# Nanobody mutations against a bacterial phage protein

Target, a phage protein from bacteria: MNRRLLLYKKFIDGLIKYRESIEVKWVRSNRYPDTKENKKINILLNSLTYEQKEIIAEMLQKARIDGIHDTLAYMDEMSDLKSFTLSQYGKIYPMNIFESMHFDFICRYEGDSWPDE

Starting nanobody, numbered sequentially along the chain: QVQLVESGGGVVQAGGSLRLSCAASGSIASINMVAWYRQAPGNVRRLVAAIFNRSGRTNYEDSVRGRFTISRDNAENTVSLQMNSLKPEDTAIYYCNVKNTGLRLSEYWNSWGQGTQVTVSS

Predicted starting complex, target first:
Amino acid sequence: MNRRLLLYKKFIDGLIKYRESIEVKWVRSNRYPDTKENKKINILLNSLTYEQKEIIAEMLQKARIDGIHDTLAYMDEMSDLKSFTLSQYGKIYPMNIFESMHFDFICRYEGDSWPDE
Amino acid sequence: QVQLVESGGGVVQAGGSLRLSCAASGSIASINMVAWYRQAPGNVRRLVAAIFNRSGRTNYEDSVRGRFTISRDNAENTVSLQMNSLKPEDTAIYYCNVKNTGLRLSEYWNSWGQGTQVTVSS
Repeated sequence: MNRRLLLYKKFIDGLIKYRESIEVKWVRSNRYPDTKENKKINILLNSLTYEQKEIIAEMLQKARIDGIHDTLAYMDEMSDLKSFTLSQYGKIYPMNIFESMHFDFICRYEGDSWPDE
Repeated sequence: QVQLVESGGGVVQAGGSLRLSCAASGSIASINMVAWYRQAPGNVRRLVAAIFNRSGRTNYEDSVRGRFTISRDNAENTVSLQMNSLKPEDTAIYYCNVKNTGLRLSEYWNSWGQGTQVTVSS
């Protein structure tokens, strides 16, 4: 496997590890850290049913994925205009070898295998 | 979004061939990915074959590589799967799928057909 391609795949797959925020866990465990800023949140969480907290957790999860996707889409747009590249260890990512970073990320998030080279 | 209707499933002897077809209700020419998935009894639905629009590259599950061929016809808005050298383990419900996105994830959409049964008898 081409080292540039290996680095690109690891970059996208590395972002999968960031798909879930700590706030999803805090909502499900009924507790944000006990700080002044979180007092209203914790009061609200204590008043909610399990089902309601799961809905909020799903909304937070979607917002996290939206943020990652849209950031990659911005970078893809800049790359298409030839004003932007990504590199690691001096190796430029092969930006056009598959579909796009933002679409590749979604496919990997959904469990699809990497395309044939 | 487009609606998808599969056809071409059925019962076939091991070693035989089938061609699945998927008719889309609208244009697929600019859709990011067209694909076939399958779901065997007791298993999750998994990708079998895909065509990526931008590169034209394909993706095949290891167990079907060299035996199955995915194709698209943008003029007829169809996606096809030619399945050769069929084996009993290819028995599954086959689903046509298309995925598309834009610059915002809110523009992402994903359409599935109803599925068509393929049964390979020994």

All structures and binding outcomes here come from computation, not experiment.

## N59->V + L105->N

The reference, meaning the best design so far, is initially the starting nanobody. Its N59 (CDR2) hydrogen-bonds to target S113 and rests on P115, while its L105 (CDR3) lies against target I65, D66, H69 and I106. Does this mutant improve, impair or maintain binding?

Prediction: It likely maintains binding, and the reference stays. V59 trades the hydrogen bond for contact with target F98, while N105 leaves target I65 but hydrogen-bonds to D66. Gains and losses may cancel.

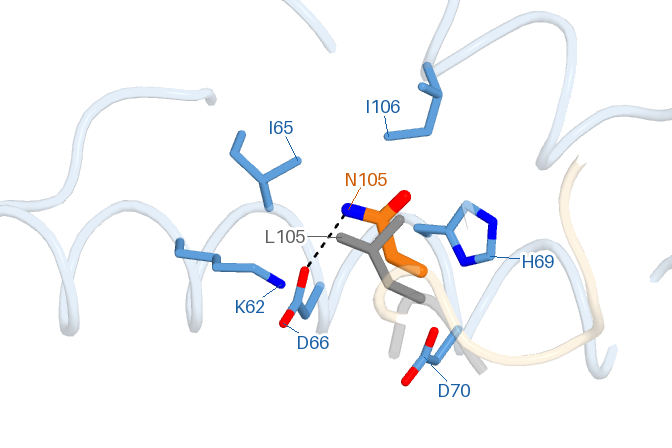
L105->N near target I65, D66, H69 and I106, with the old side chain gray, the new one orange and target residues blue. Each close-up shows one of several predicted models, with close polar atoms joined by dashes; the text goes by what most predictions agree on, which may be fewer bonds.

## R54->Y + S55->R

In CDR2, R54 forms a salt bridge with target D80 and contacts E99, while S55 touches target F98. How does this pair look for binding?

Prediction: Poor; binding deteriorates. The mutant has no reliably modelled position on the target. Losing the salt bridge or crowding the loop could be responsible.

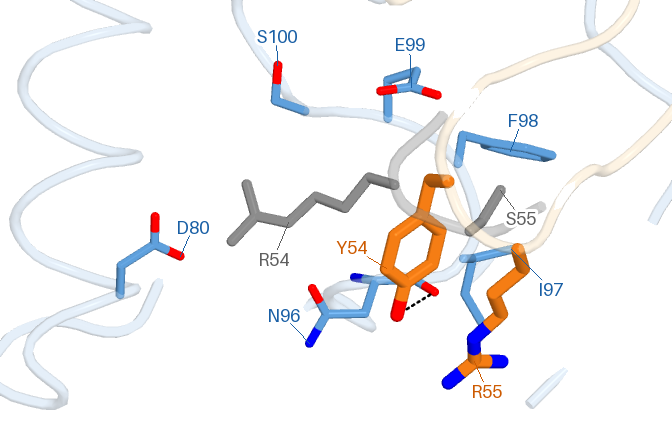
R54->Y + S55->R near target D80, F98 and E99.

## T101->Q + L103->F

In CDR3, T101 hydrogen-bonds to target H69 and touches H102 and F103. The binder's L103 rests on target E77. Would swapping the reference for this mutant improve binding?

Prediction: Yes, an improvement, and it becomes the reference. Q101 hydrogen-bonds to target S100 and H102, and the new phenylalanine spreads over target A73, Y74 and E77. The longer amide and the broader ring could both contribute.

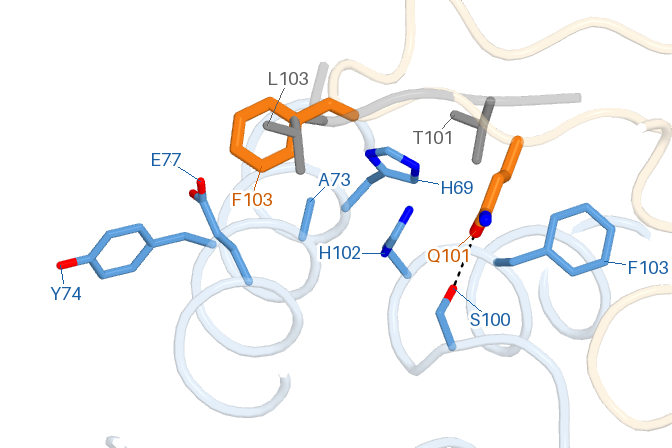
T101->Q + L103->F near target A73, Y74, E77, S100 and H102.

## N59->L + R104->T

Binder N59 hydrogen-bonds to target S113 and the W114 backbone, and R104 (CDR3) pairs with target D70. How do these mutations alter recognition of the target?

Prediction: Recognition is about the same, so neither is kept. L59 lies against target S113 and P115, and T104 still touches D70. The lost polar bonds appear replaceable by simple packing.

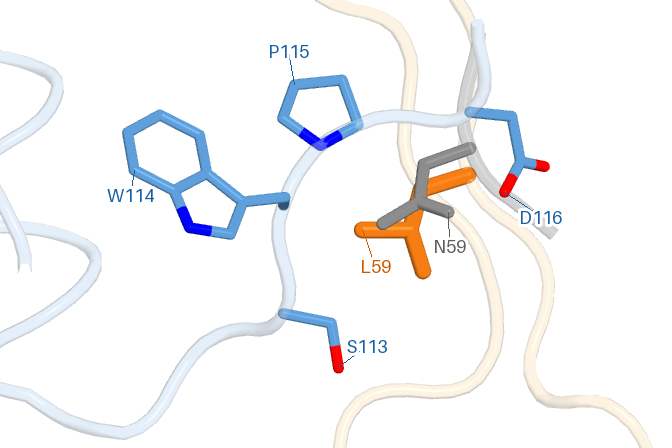
N59->L near target S113, W114 and P115.

## N32->V + Y108->M

N32 (CDR1) hydrogen-bonds to target E99 and touches F103. Y108 (CDR3) covers target F103, I106 and E110, hydrogen-bonding to the last. Does the mutant hold on as well as the reference?

Prediction: No, it holds less well. Both new side chains touch only target F103, and binder K99 loses its salt bridge to target D112. The lost polar bonds may matter, but neither mutation can be singled out.

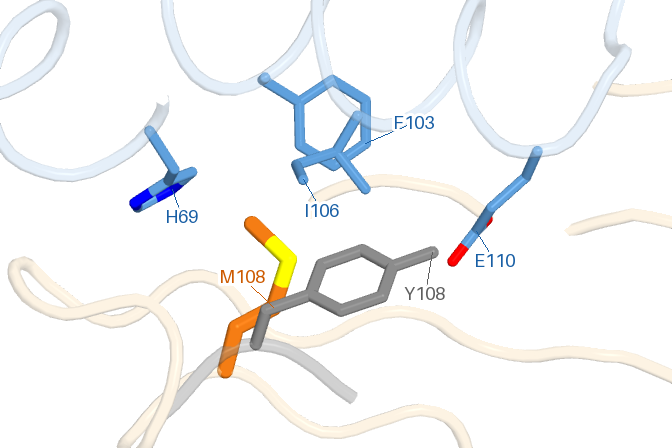
Y108->M near target F103, I106 and E110.

## Q101->T

Binder Q101 hydrogen-bonds to target S100 and H102. Does restoring threonine improve, impair or maintain binding?

Prediction: It likely impairs binding. T101 touches target F103 but makes neither bond, probably because it is too short. Glutamine therefore contributes in its own right, and it stays.

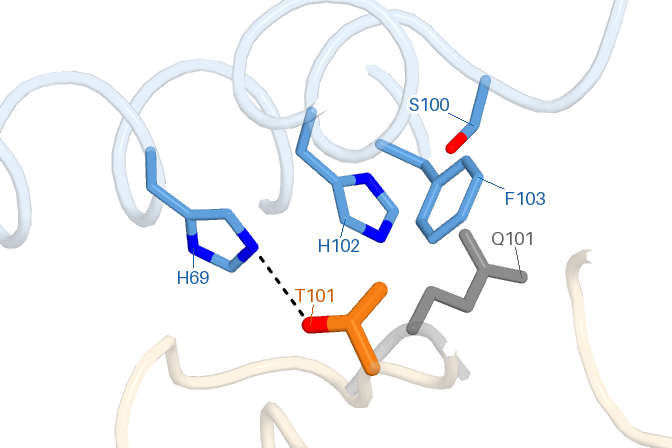
Q101->T near target S100, H102 and F103.

## N100->D

N100 in CDR3 only grazes target F103. How does aspartate look for binding?

Prediction: Poor; binding weakens. D100 makes the same marginal contact, so the contacts do not explain the result. Added negative charge near an acidic target surface is one possibility.

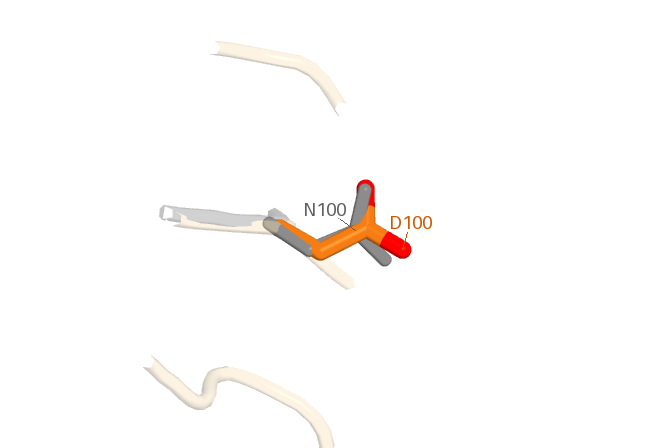
N100->D, with no target residue close enough to draw.

## S55->G

Binder S55 touches target F98 and hydrogen-bonds through its backbone to E99. Would glycine improve on the reference?

Prediction: No, it is a lateral change and is not kept. G55 has no stable target contact, while binder N32 gains packing against target E99. Serine seems to contribute little.

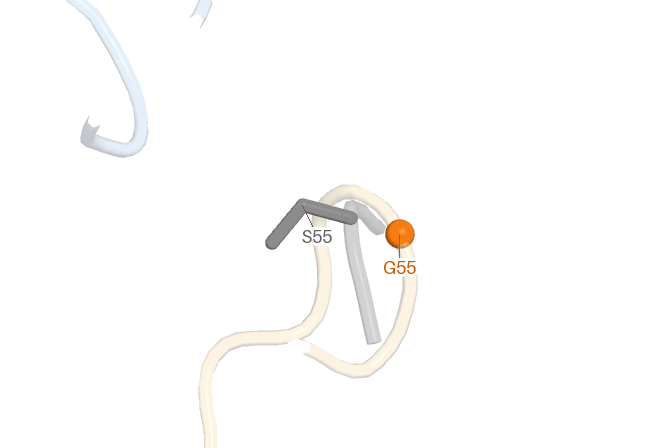
S55->G, with the old binder laid onto the new pose and no target residue close enough to draw.

## N32->Y + Y108->H

Binder N32 hydrogen-bonds to target E99 and binder Y108 to target E110, and both touch target F103. How does this pair alter recognition?

Prediction: Recognition worsens sharply, and no dependable binding arrangement emerges. A bulky ring at 32 might crowd the interface, but the pair alone cannot show which mutation is responsible.

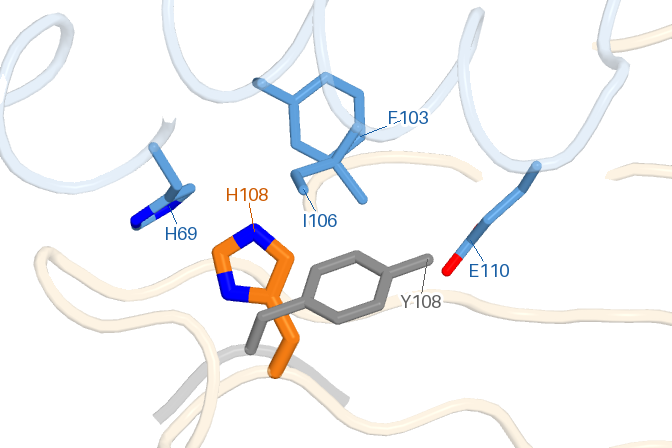
Y108->H near target F103, I106 and E110.

## Q101->L

The amide of binder Q101 bonds to target S100 and H102, and its side chain rests on target F103. Does the leucine mutant hold on as well?

Prediction: No, it holds less well, and its placement is uncertain. Leucine's side chain cannot hydrogen-bond. Together with the threonine result, this suggests the position needs both reach and polarity.

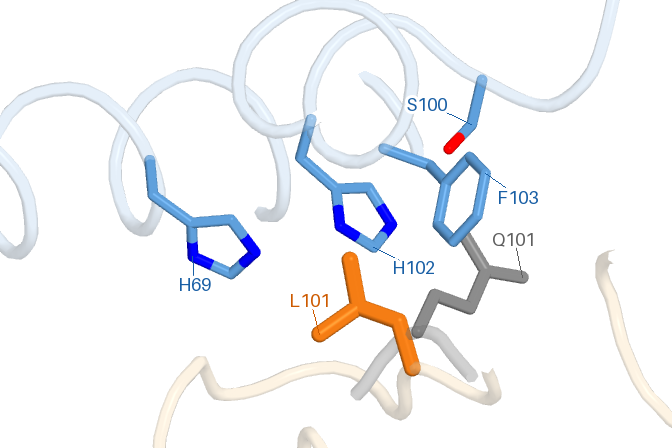
Q101->L near target S100, H102 and F103.

## N59->Y

Binder N59 hydrogen-bonds to target S113 and the W114 backbone and rests on P115. Does tyrosine improve, impair or maintain binding?

Prediction: It likely improves binding, and this mutant becomes the reference. Y59 both hydrogen-bonds to target S113 and lies against it. Since valine and leucine brought no gain in their paired mutants, the broad ring may be what helps.

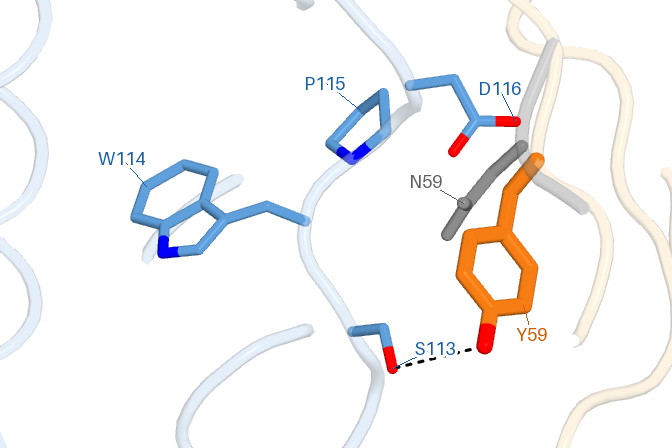
N59->Y near target S113, W114 and P115.

## R57->V

R57 (CDR2) hydrogen-bonds to the backbones of target I97 and E117 and also lies along F98 and P115. How does valine look for binding?

Prediction: Very poor; binding deteriorates greatly. V57 only brushes target I97 and P115, and neighbouring binder residues S55 and T58 lose hydrogen bonds to target E99 and D116. Arginine probably anchors CDR2 by spanning two target loop segments.

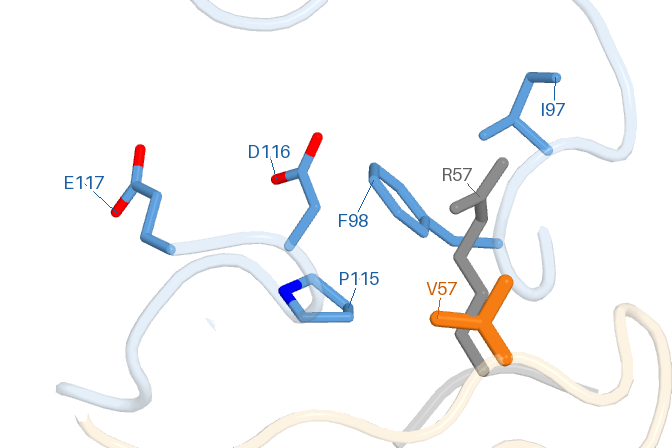
R57->V near target I97, F98, P115 and E117.

## F52->Y + S55->K

F52 (CDR2) rests on target E99 and P115, while binder S55 touches target F98 and hydrogen-bonds to E99. Would this mutant improve on the reference?

Prediction: Yes, an improvement, and both mutations are carried forward. Y52 keeps the ring's contacts, K55 reaches target N96, and binder N53 gains a backbone hydrogen bond to target E99. Lysine may suit the acidic surroundings, though the credit cannot be divided.

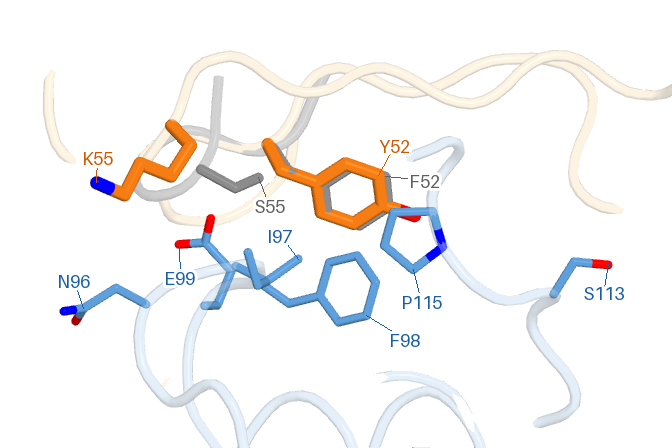
F52->Y + S55->K near target N96, E99 and P115.

## Y108->H

Binder Y108 covers target F103, I106 and E110 and hydrogen-bonds to E110. How does histidine alone alter recognition?

Prediction: Recognition is essentially unchanged, and tyrosine stays. H108 keeps target F103 and I106 but loses E110, so that bond seems dispensable. This points to N32->Y in the earlier pairing, although the reference has since changed.

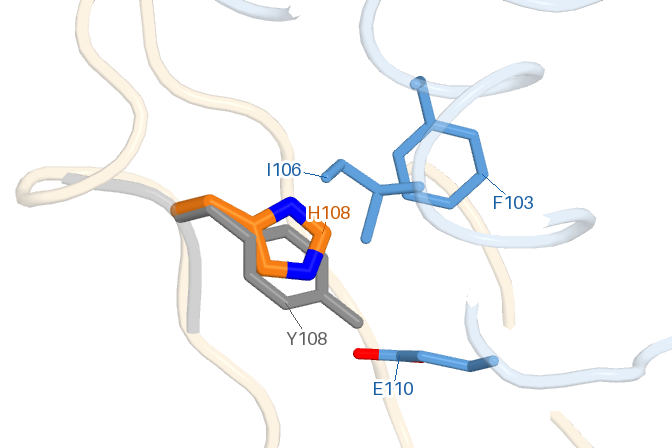
Y108->H beside target F103, I106 and E110.

## N32->P + Y59->N

Binder N32 hydrogen-bonds to target E99, and binder Y59 both bonds to and rests on target S113. Does the mutant hold on as well?

Prediction: No, it holds less well. P32 touches target E99 and F103 without the hydrogen bond, and N59 returns to target S113, W114 and P115. Undoing the favorable tyrosine could explain the loss, leaving proline's share unclear.

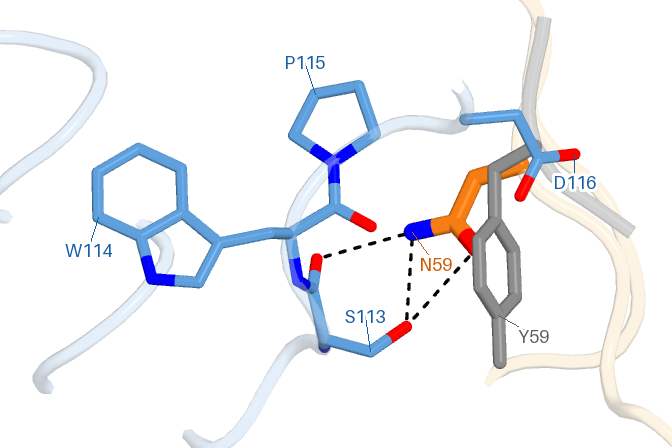
Y59->N near target S113, W114 and P115.

## Y52->I + G102->N

Binder Y52 rests on target E99 and P115, and the backbone of G102 (CDR3) hydrogen-bonds to target H102. Does this pair improve, impair or maintain binding?

Prediction: It likely impairs binding severely, and the complex cannot be modelled with confidence. Isoleucine lacks the flat ring, and asparagine may not fit where glycine approaches the target so closely. Either could be responsible.

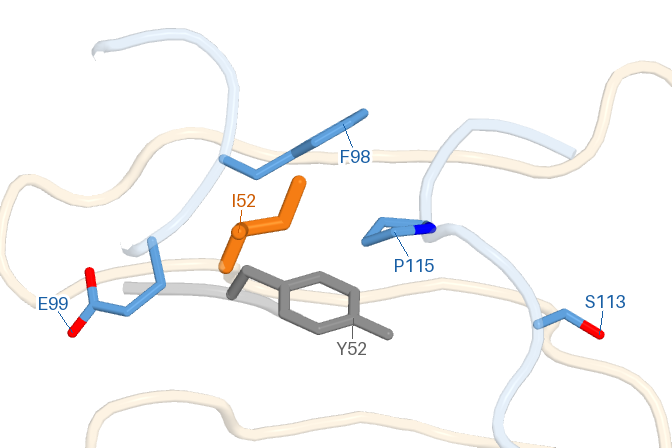
Y52->I near target E99 and P115.

## K99->N

K99 (CDR3) forms salt bridges with target E110 and D112 and lies against target F103. How does asparagine look for binding?

Prediction: Very poor; binding falls steeply. N99 still touches target F103 but loses both salt bridges, and binder Q101 loses its bond to target S100. This acidic pair apparently needs a long, positively charged partner.

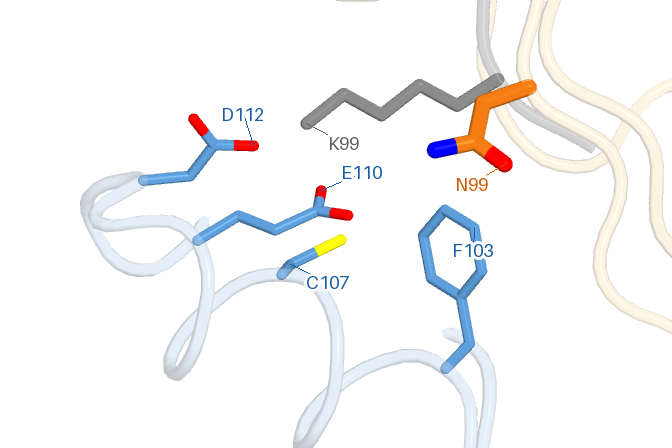
K99->N near target F103, E110 and D112.

## Y52->W + R57->D

Binder Y52 rests on target E99 and P115, while binder R57 bonds to the backbones of target I97 and E117. Would this mutant improve on the reference?

Prediction: No, a setback. W52 keeps the ring's contacts, but D57 merely touches target F98 and P115. As with valine, losing arginine's hydrogen bonds is a plausible cause, though tryptophan's effect is not isolated.

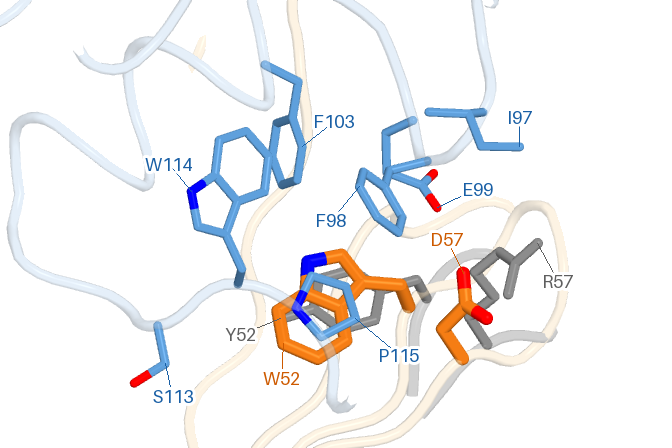
Y52->W + R57->D near target I97, F98, E99 and P115.

## Y59->F

Binder Y59 lies against target S113 and hydrogen-bonds to it. How does removing the hydroxyl alter recognition?

Prediction: Recognition is about the same, and tyrosine stays. F59 keeps the packing without the bond, suggesting that the ring matters more than the hydroxyl.

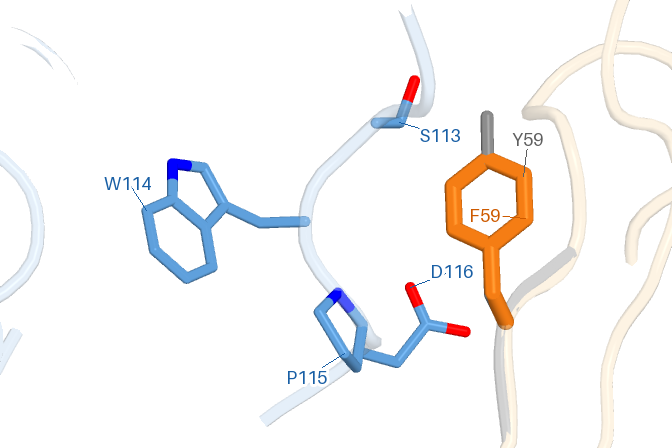
Y59->F near target S113 and P115.

## What this target wants from a binder

The best design overall carries F52->Y + S55->K + N59->Y + T101->Q + L103->F. Its predicted binding is far better than that of the starting nanobody, with moderate confidence in the modelled interface.

Final sequence: QVQLVESGGGVVQAGGSLRLSCAASGSIASINMVAWYRQAPGNVRRLVAAIYNRKGRTYYEDSVRGRFTISRDNAENTVSLQMNSLKPEDTAIYYCNVKNQGFRLSEYWNSWGQGTQVTVSS

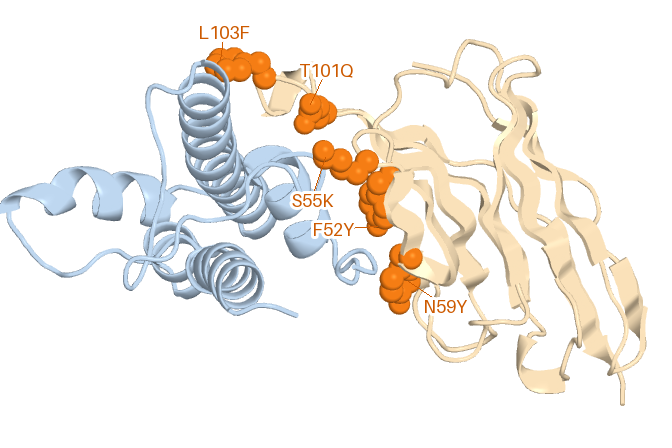
The final complex, with the target pale blue, the binder pale orange and the side chains that differ from the start as orange spheres.

The predictions favor long, positively charged side chains at two binder positions: K99 for target E110 and D112, and R57 for the backbones of target I97 and E117. They also favor glutamine at binder 101, reaching target S100 and H102, and an aromatic ring at binder 59 against target S113.

Evidence from paired mutations is less direct. It supports a ring at binder 52 over target E99 and P115, lysine at binder 55 beside target N96, and phenylalanine at binder 103 on the target helix bearing A73, Y74 and E77. Binder positions 104 and 105 appear more tolerant, and 108 accepts histidine.

The predictions argue against shortening binder K99 or R57, against threonine or leucine at binder 101, and against aspartate at binder 100. Binder N32, R54 and G102 are safest left alone, since every mutant that changed them fares worse, though always alongside a second mutation.